Designing a nanobody against a Chryseobacterium response regulator receiver domain-containing protein

Target sequence: MKKEYLNVILADDNEGNLILFKNILQEFKVQVKVKTFCNGKDLMTYLNENIVVPEVVFLNYYLPLKNSMECLSEIKSDQKFDPMTIIVFNEDLSYEQEEEAFVTGANVIMKTPDNYRDMKKSITDIISITWQYHTSGLNKNNFIMKV

Starting nanobody, numbered sequentially along the chain: QVQLQESGGGLVAAGGSLRLSCAASGNTFKLQIMGWYRQAPGKERELVASILYGGRAEYADSVKGRFTISRDNAKNTVYLAMASLKPEDTAVYYCAAYDGSTAFRGVYLESLYDYWGQGTQVTVSS

Predicted starting complex, target first:
Amino acid sequence: MKKEYLNVILADDNEGNLILFKNILQEFKVQVKVKTFCNGKDLMTYLNENIVVPEVVFLNYYLPLKNSMECLSEIKSDQKFDPMTIIVFNEDLSYEQEEEAFVTGANVIMKTPDNYRDMKKSITDIISITWQYHTSGLNKNNFIMKV
Amino acid sequence: QVQLQESGGGLVAAGGSLRLSCAASGNTFKLQIMGWYRQAPGKERELVASILYGGRAEYADSVKGRFTISRDNAKNTVYLAMASLKPEDTAVYYCAAYDGSTAFRGVYLESLYDYWGQGTQVTVSS
Repeated sequence: MKKEYLNVILADDNEGNLILFKNILQEFKVQVKVKTFCNGKDLMTYLNENIVVPEVVFLNYYLPLKNSMECLSEIKSDQKFDPMTIIVFNEDLSYEQEEEAFVTGANVIMKTPDNYRDMKKSITDIISITWQYHTSGLNKNNFIMKV
Repeated sequence: QVQLQESGGGLVAAGGSLRLSCAASGNTFKLQIMGWYRQAPGKERELVASILYGGRAEYADSVKGRFTISRDNAKNTVYLAMASLKPEDTAVYYCAAYDGSTAFRGVYLESLYDYWGQGTQVTVSS
């Protein structure tokens, strides 16, 4: 089935990041619907209650009320969310935090760039790969795509 | 601009071993992912192995247990140690690099990679 848009969730309590991500996502030819959350509790409430599963979740490593690794563990315990691409991101991720996130089930780690050009490249690469997986019907045992 | 140069290919008998190297030169900051692809005659290019800057490696099922990817970040060099080689491993092996800050887990689409080497031939005789 061919999709016409991506449902994207962004979880970050930094208003500047939310604005920046939305501006970059609006530049894509693929239509992107963005929903934002500023804490892990509201994020998980939405995910658990909503019938429609988003394609992409950007999850800041540091979230209030319910931290990102708790959110990720809950997401990965429910097969409903297996098709989601989950990006854990932050400016200062250590390689130990990167490995922790991968082991917990993240598909992508984005060490947030400090400039617009590199930030746009990172987000563009993530969205482009996700779109290709969804439109091509790629295999279920790889990287991130179970369609 | 980043240039990738493969070395270490050649002719080897079945059951033998080879070690490929790929040195990156130029502006090599942000080579988050380096990897090896191969293309046998008449076939599509396929992933062999990839490795993140932090050391996490992924392998195609066909080479698991026989091939090992590693990298030396100080030298901007990635290696592929190939053991228990089979005639089916005969191919041109290409080094690839992703010039970004994002670490993608697992298999990667070729379109992700920004730079490609020219390839090195590996031939495994029966």

All structures and binding changes here are computed predictions, not observations.

Round 1. R105L and L112Y alter the nanobody's CDR3. R105 hydrogen-bonds to the backbone of target F102 and N107 and packs against both, while L112 rests on target D125 and I129. Together the mutations sharply reduce predicted binding. No reliable complex emerges, and either could be responsible. The starting sequence remains the working design.

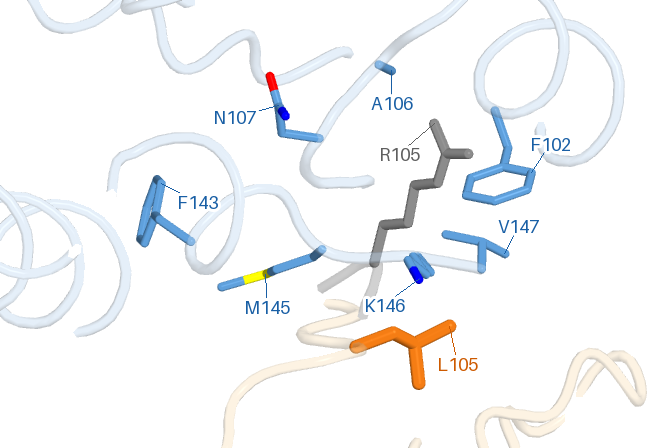
R105L near target F102 and N107, with the old side chain gray, the new one orange and target residues blue. The close-ups each come from a single predicted structure, whose polar contacts are dashed; only those that persist from model to model count as bonds in the text.

Round 2. L112G alone removes the side chain lying against target D125 and I129. As a result, predicted affinity falls steeply. The binding mode becomes uncertain, suggesting that leucine provides needed packing or that glycine makes the loop too flexible. L112 stays.

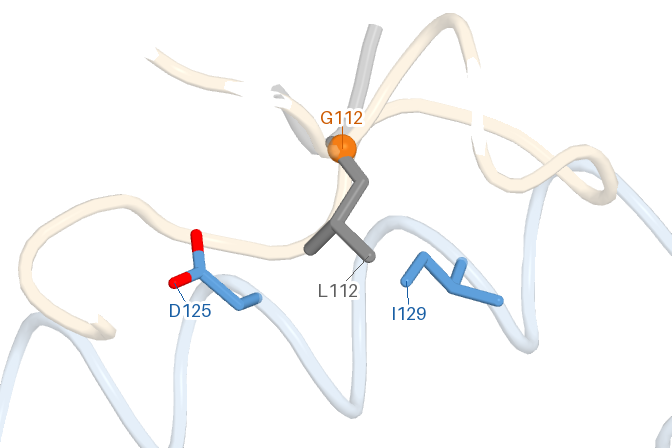
L112G laid onto the earlier design's pose, beside target D125 and I129.

Round 3. T102V replaces a CDR3 threonine that hydrogen-bonds to target S122 and touches I126. The mutation is classed as affinity-enhancing in the prediction. Valine packs against both residues, and nanobody A103 gains packing on target I109, although the salt bridge from D114 to target K121 disappears. A nonpolar group of similar size probably suits this partly hydrophobic site better than a hydroxyl. T102V joins the working design.

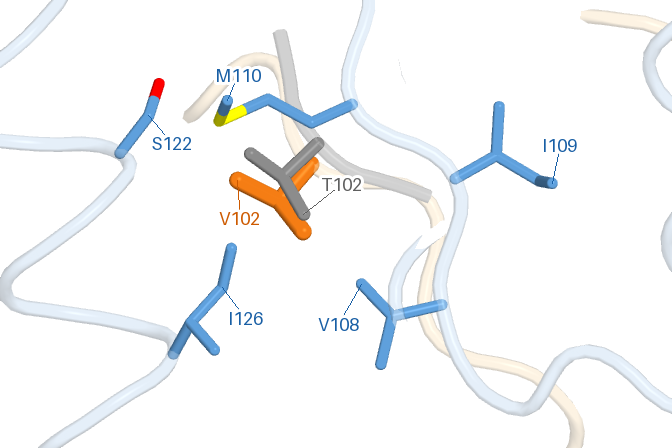
T102V with target V108, S122 and I126.

Round 4. G54S adds a side chain in CDR2, where glycine only grazes target Y95. The variant improves predicted binding. Serine packs against Y95, and nanobody S111 gains a hydrogen bond to target Q132. Filling a small gap or steadying the loop may explain the gain. G54S is kept.

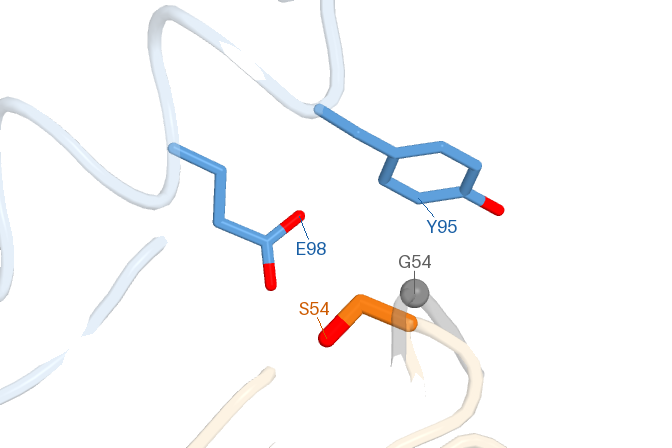
G54S beside target Y95 and E98.

Round 5. S54D and Y98S change the serine against target Y95 and a CDR3 tyrosine that packs on and hydrogen-bonds to target D125. With both, modelled affinity drops greatly, and no dependable pose is found. Aspartate may be repelled by target E98, and serine may be too short to reach D125, but the effects cannot be separated. Neither is kept.

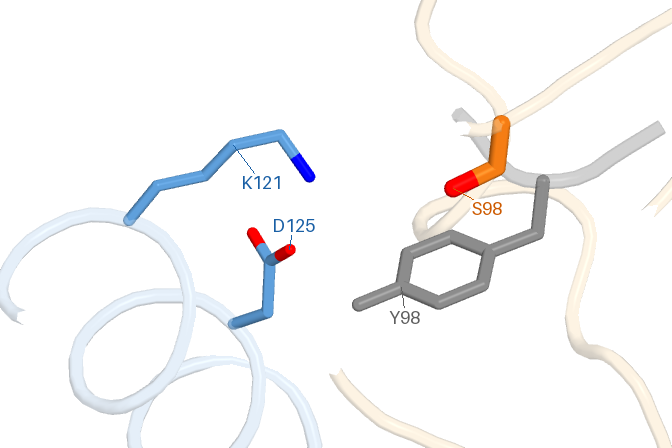
Y98S with target K121 and D125.

Round 6. V102I enlarges the nanobody valine that sits against target S122 and I126. The prediction classes it as strongly affinity-reducing. Isoleucine additionally reaches target V108, M110 and D125, but its neighbors suffer: S101 loses its hydrogen bond to target S122, and A103 and F104 lose packing. The extra carbon seems to crowd the loop, so V102 stays.

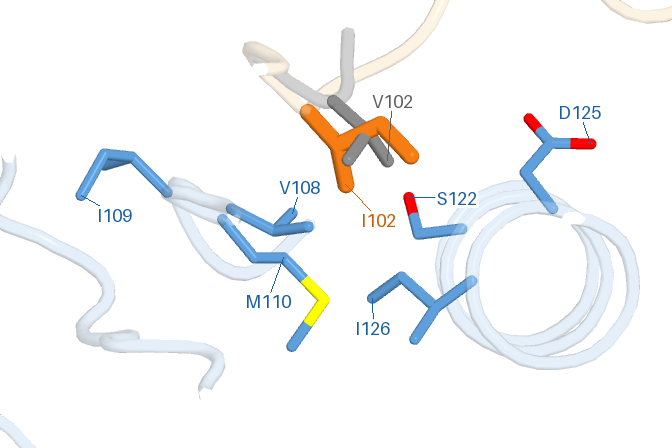
V102I among target V108, M110, S122, D125 and I126.

Round 7. G100R replaces a CDR3 glycine in faint contact with target K121. This variant greatly weakens predicted binding. Arginine lies against the lysine, bringing two positive charges together, and nanobody L109 loses its packing on target Q132 and L138. Repulsion and added bulk are plausible causes. G100 is retained.

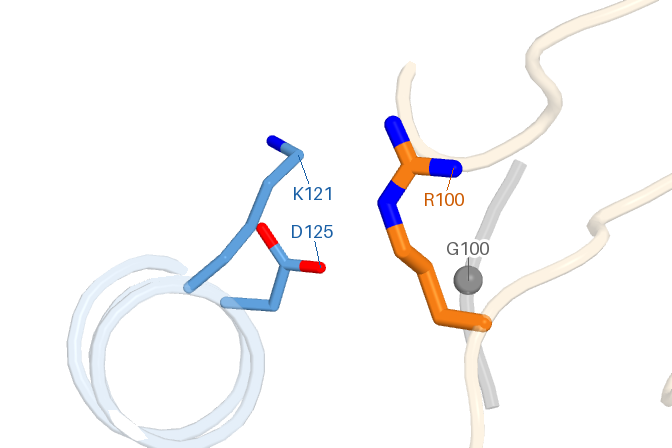
G100R near target K121 and D125.

Round 8. A103F changes a CDR3 alanine that packs on target I109 and shares a backbone hydrogen bond with it. Computed affinity decreases sharply. The complex cannot be placed with confidence; a ring may simply not fit where the two backbones meet. The mutation is dropped.

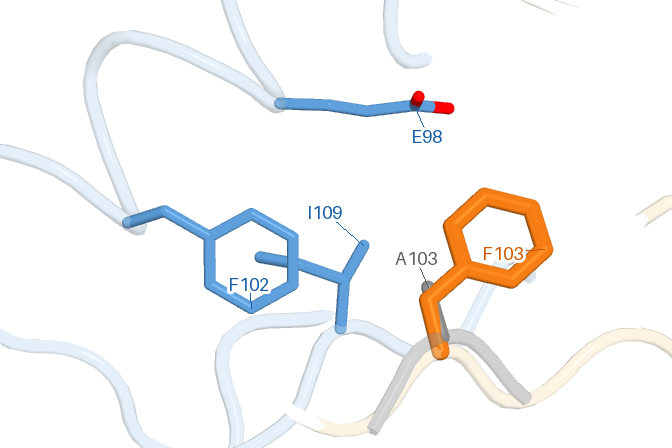
A103F with target E98, F102 and I109.

Round 9. L109M alters the CDR3 leucine resting on target Q132, Y133 and L138. The mutation is predicted to be about affinity-neutral. Methionine keeps Q132 and trades Y133 and L138 for I129, suggesting that this patch accepts different hydrophobic shapes. The working design keeps leucine.

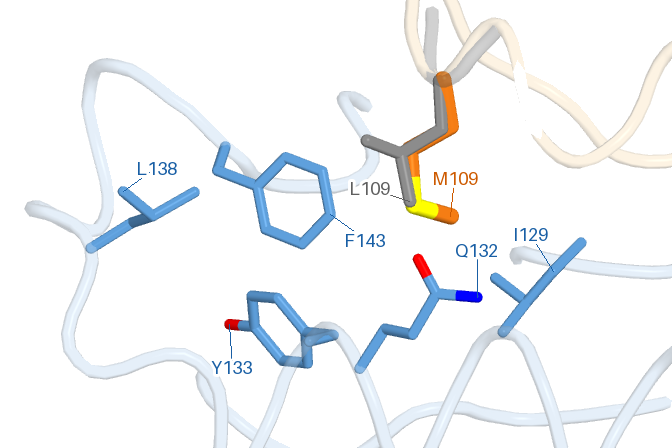
L109M among target I129, Q132, Y133 and L138.

Round 10. G100A and Y108W come together in CDR3. G100 skims target K121, while Y108 packs on target N142 and makes a backbone hydrogen bond with it. The pair reduces predicted binding. Alanine makes little contact, tryptophan rests on target I144 instead of N142, and nanobody S101 and S111 lose their hydrogen bonds to target S122 and Q132. Either mutation might shift the loop, and both are discarded.

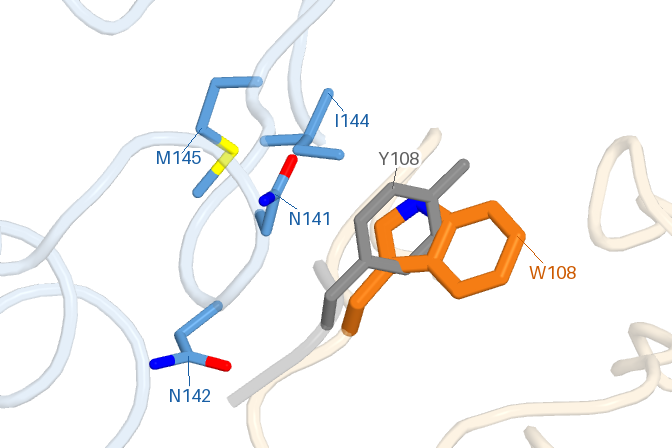
Y108W near target N142 and I144.

Round 11. A103L returns to the nanobody alanine paired with target I109. Expected affinity decreases greatly. Leucine preserves the backbone bond and adds contacts with target E98 and F102, but nanobody K30 now lies near the like-charged target K111. Taken with A103F, this suggests that the site has little spare room. A103 stays.

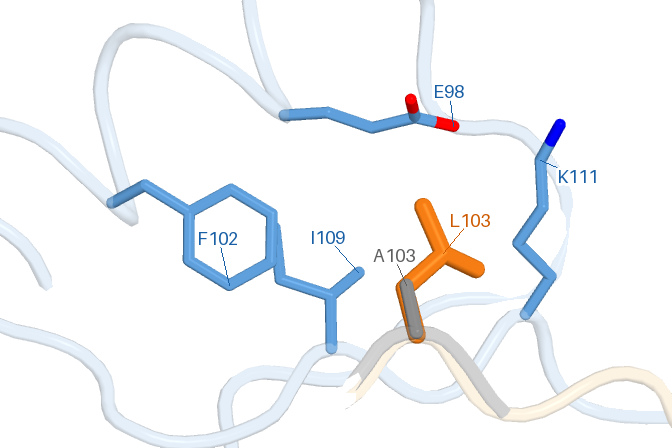
A103L with target E98, F102, I109 and K111.

Round 12. Y53I replaces a CDR2 tyrosine that packs against target Y95. Its predicted classification is roughly affinity-neutral. Isoleucine scarcely reaches Y95, so the contact between the rings apparently contributes little. Y53 remains.

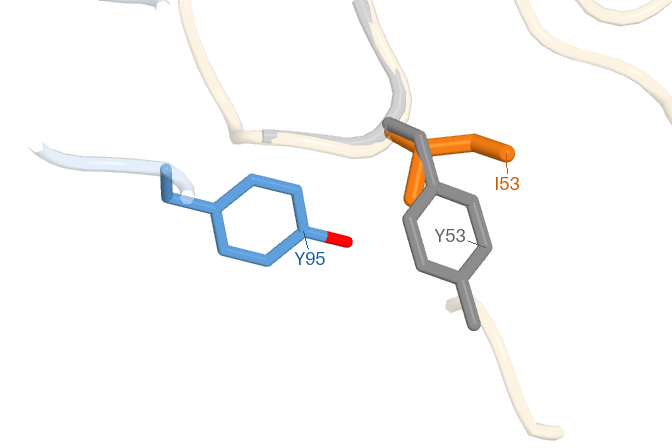
Y53I beside target Y95.

Round 13. G106F and L109F put aromatic rings into CDR3. G106 only brushes target N142 through M145, while L109 lies on target Q132, Y133 and L138. The pair improves predicted binding. Nanobody F106 packs on target I144 and forms a backbone hydrogen bond with M145. F109 keeps leucine's partners and adds target I129, and R105 gains contact with target V147. Broader hydrophobic coverage is the likely reason, though neither mutation can be credited alone. Both are carried forward.

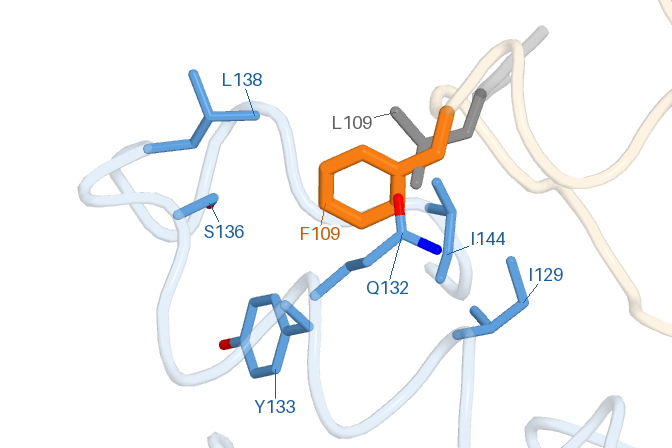
L109F among target I129, Q132, Y133 and L138.

Round 14. L112A shortens the nanobody leucine, which now packs only on target I129. As a result, predicted affinity decreases. Alanine still touches I129, but nanobody V107 loses that contact and R105 loses target V147. Together with L112G, this suggests that leucine helps brace CDR3. L112 stays.

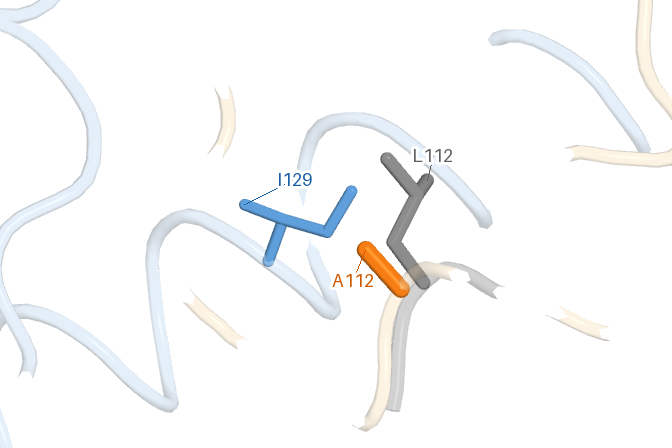
L112A beside target I129.

Round 15. L52R and F104L change a CDR2 leucine against target F102 and a CDR3 ring nestled among target V108, D125, I126 and I129. The pair is classed as strongly affinity-reducing in the prediction, which yields no trustworthy pose. A charge on a hydrophobic contact, an underfilled pocket, or both could be responsible. Neither is kept.

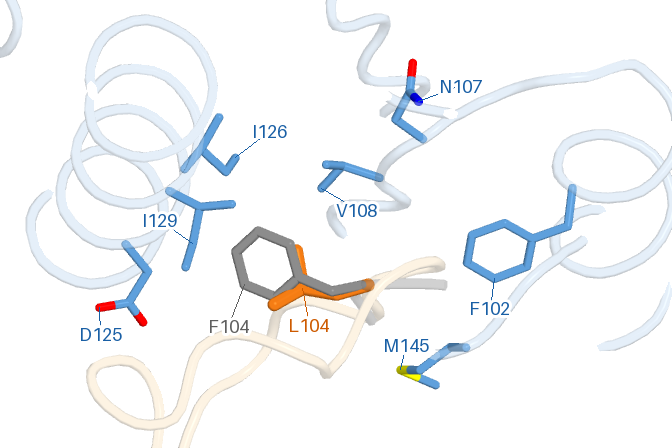
F104L among target V108, D125, I126 and I129.

The best design comes from round 13 and carries G54S, T102V, G106F and L109F. It is predicted to bind far better than the start, with a confidently modelled interface.

Final sequence: QVQLQESGGGLVAAGGSLRLSCAASGNTFKLQIMGWYRQAPGKERELVASILYSGRAEYADSVKGRFTISRDNAKNTVYLAMASLKPEDTAVYYCAAYDGSVAFRFVYFESLYDYWGQGTQVTVSS

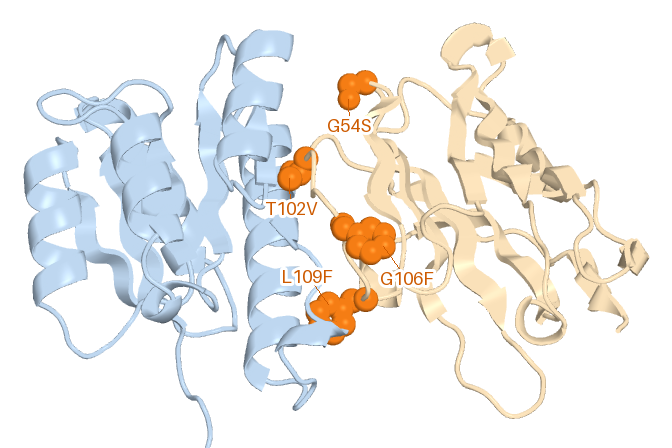
The final complex, with the target pale blue, the nanobody pale orange and side chains that differ from the start as orange spheres.

Against this target, the predictions favor an interface carried mainly by CDR3. It pairs with the backbone of target N107, I109 and M145 and covers the helix bearing I126 and I129 with hydrophobic side chains. Size matters: the nanobody does best with valine at 102, alanine at 103 and leucine at 112. Phenylalanines at 106 and 109 are favored as a pair, against target I144 and the patch around Y133. F104, R105 and Y98 make central contacts and seem worth preserving, although each was changed only alongside another residue.

In CDR2, the favored design has a small serine at 54 against target Y95, L52 on target F102, and R56 in a salt bridge with target E99. Position 53 tolerates isoleucine. The predictions argue against extra bulk at nanobody positions 102 and 103, a shortened side chain at 112, and arginine at 100 beside target K121.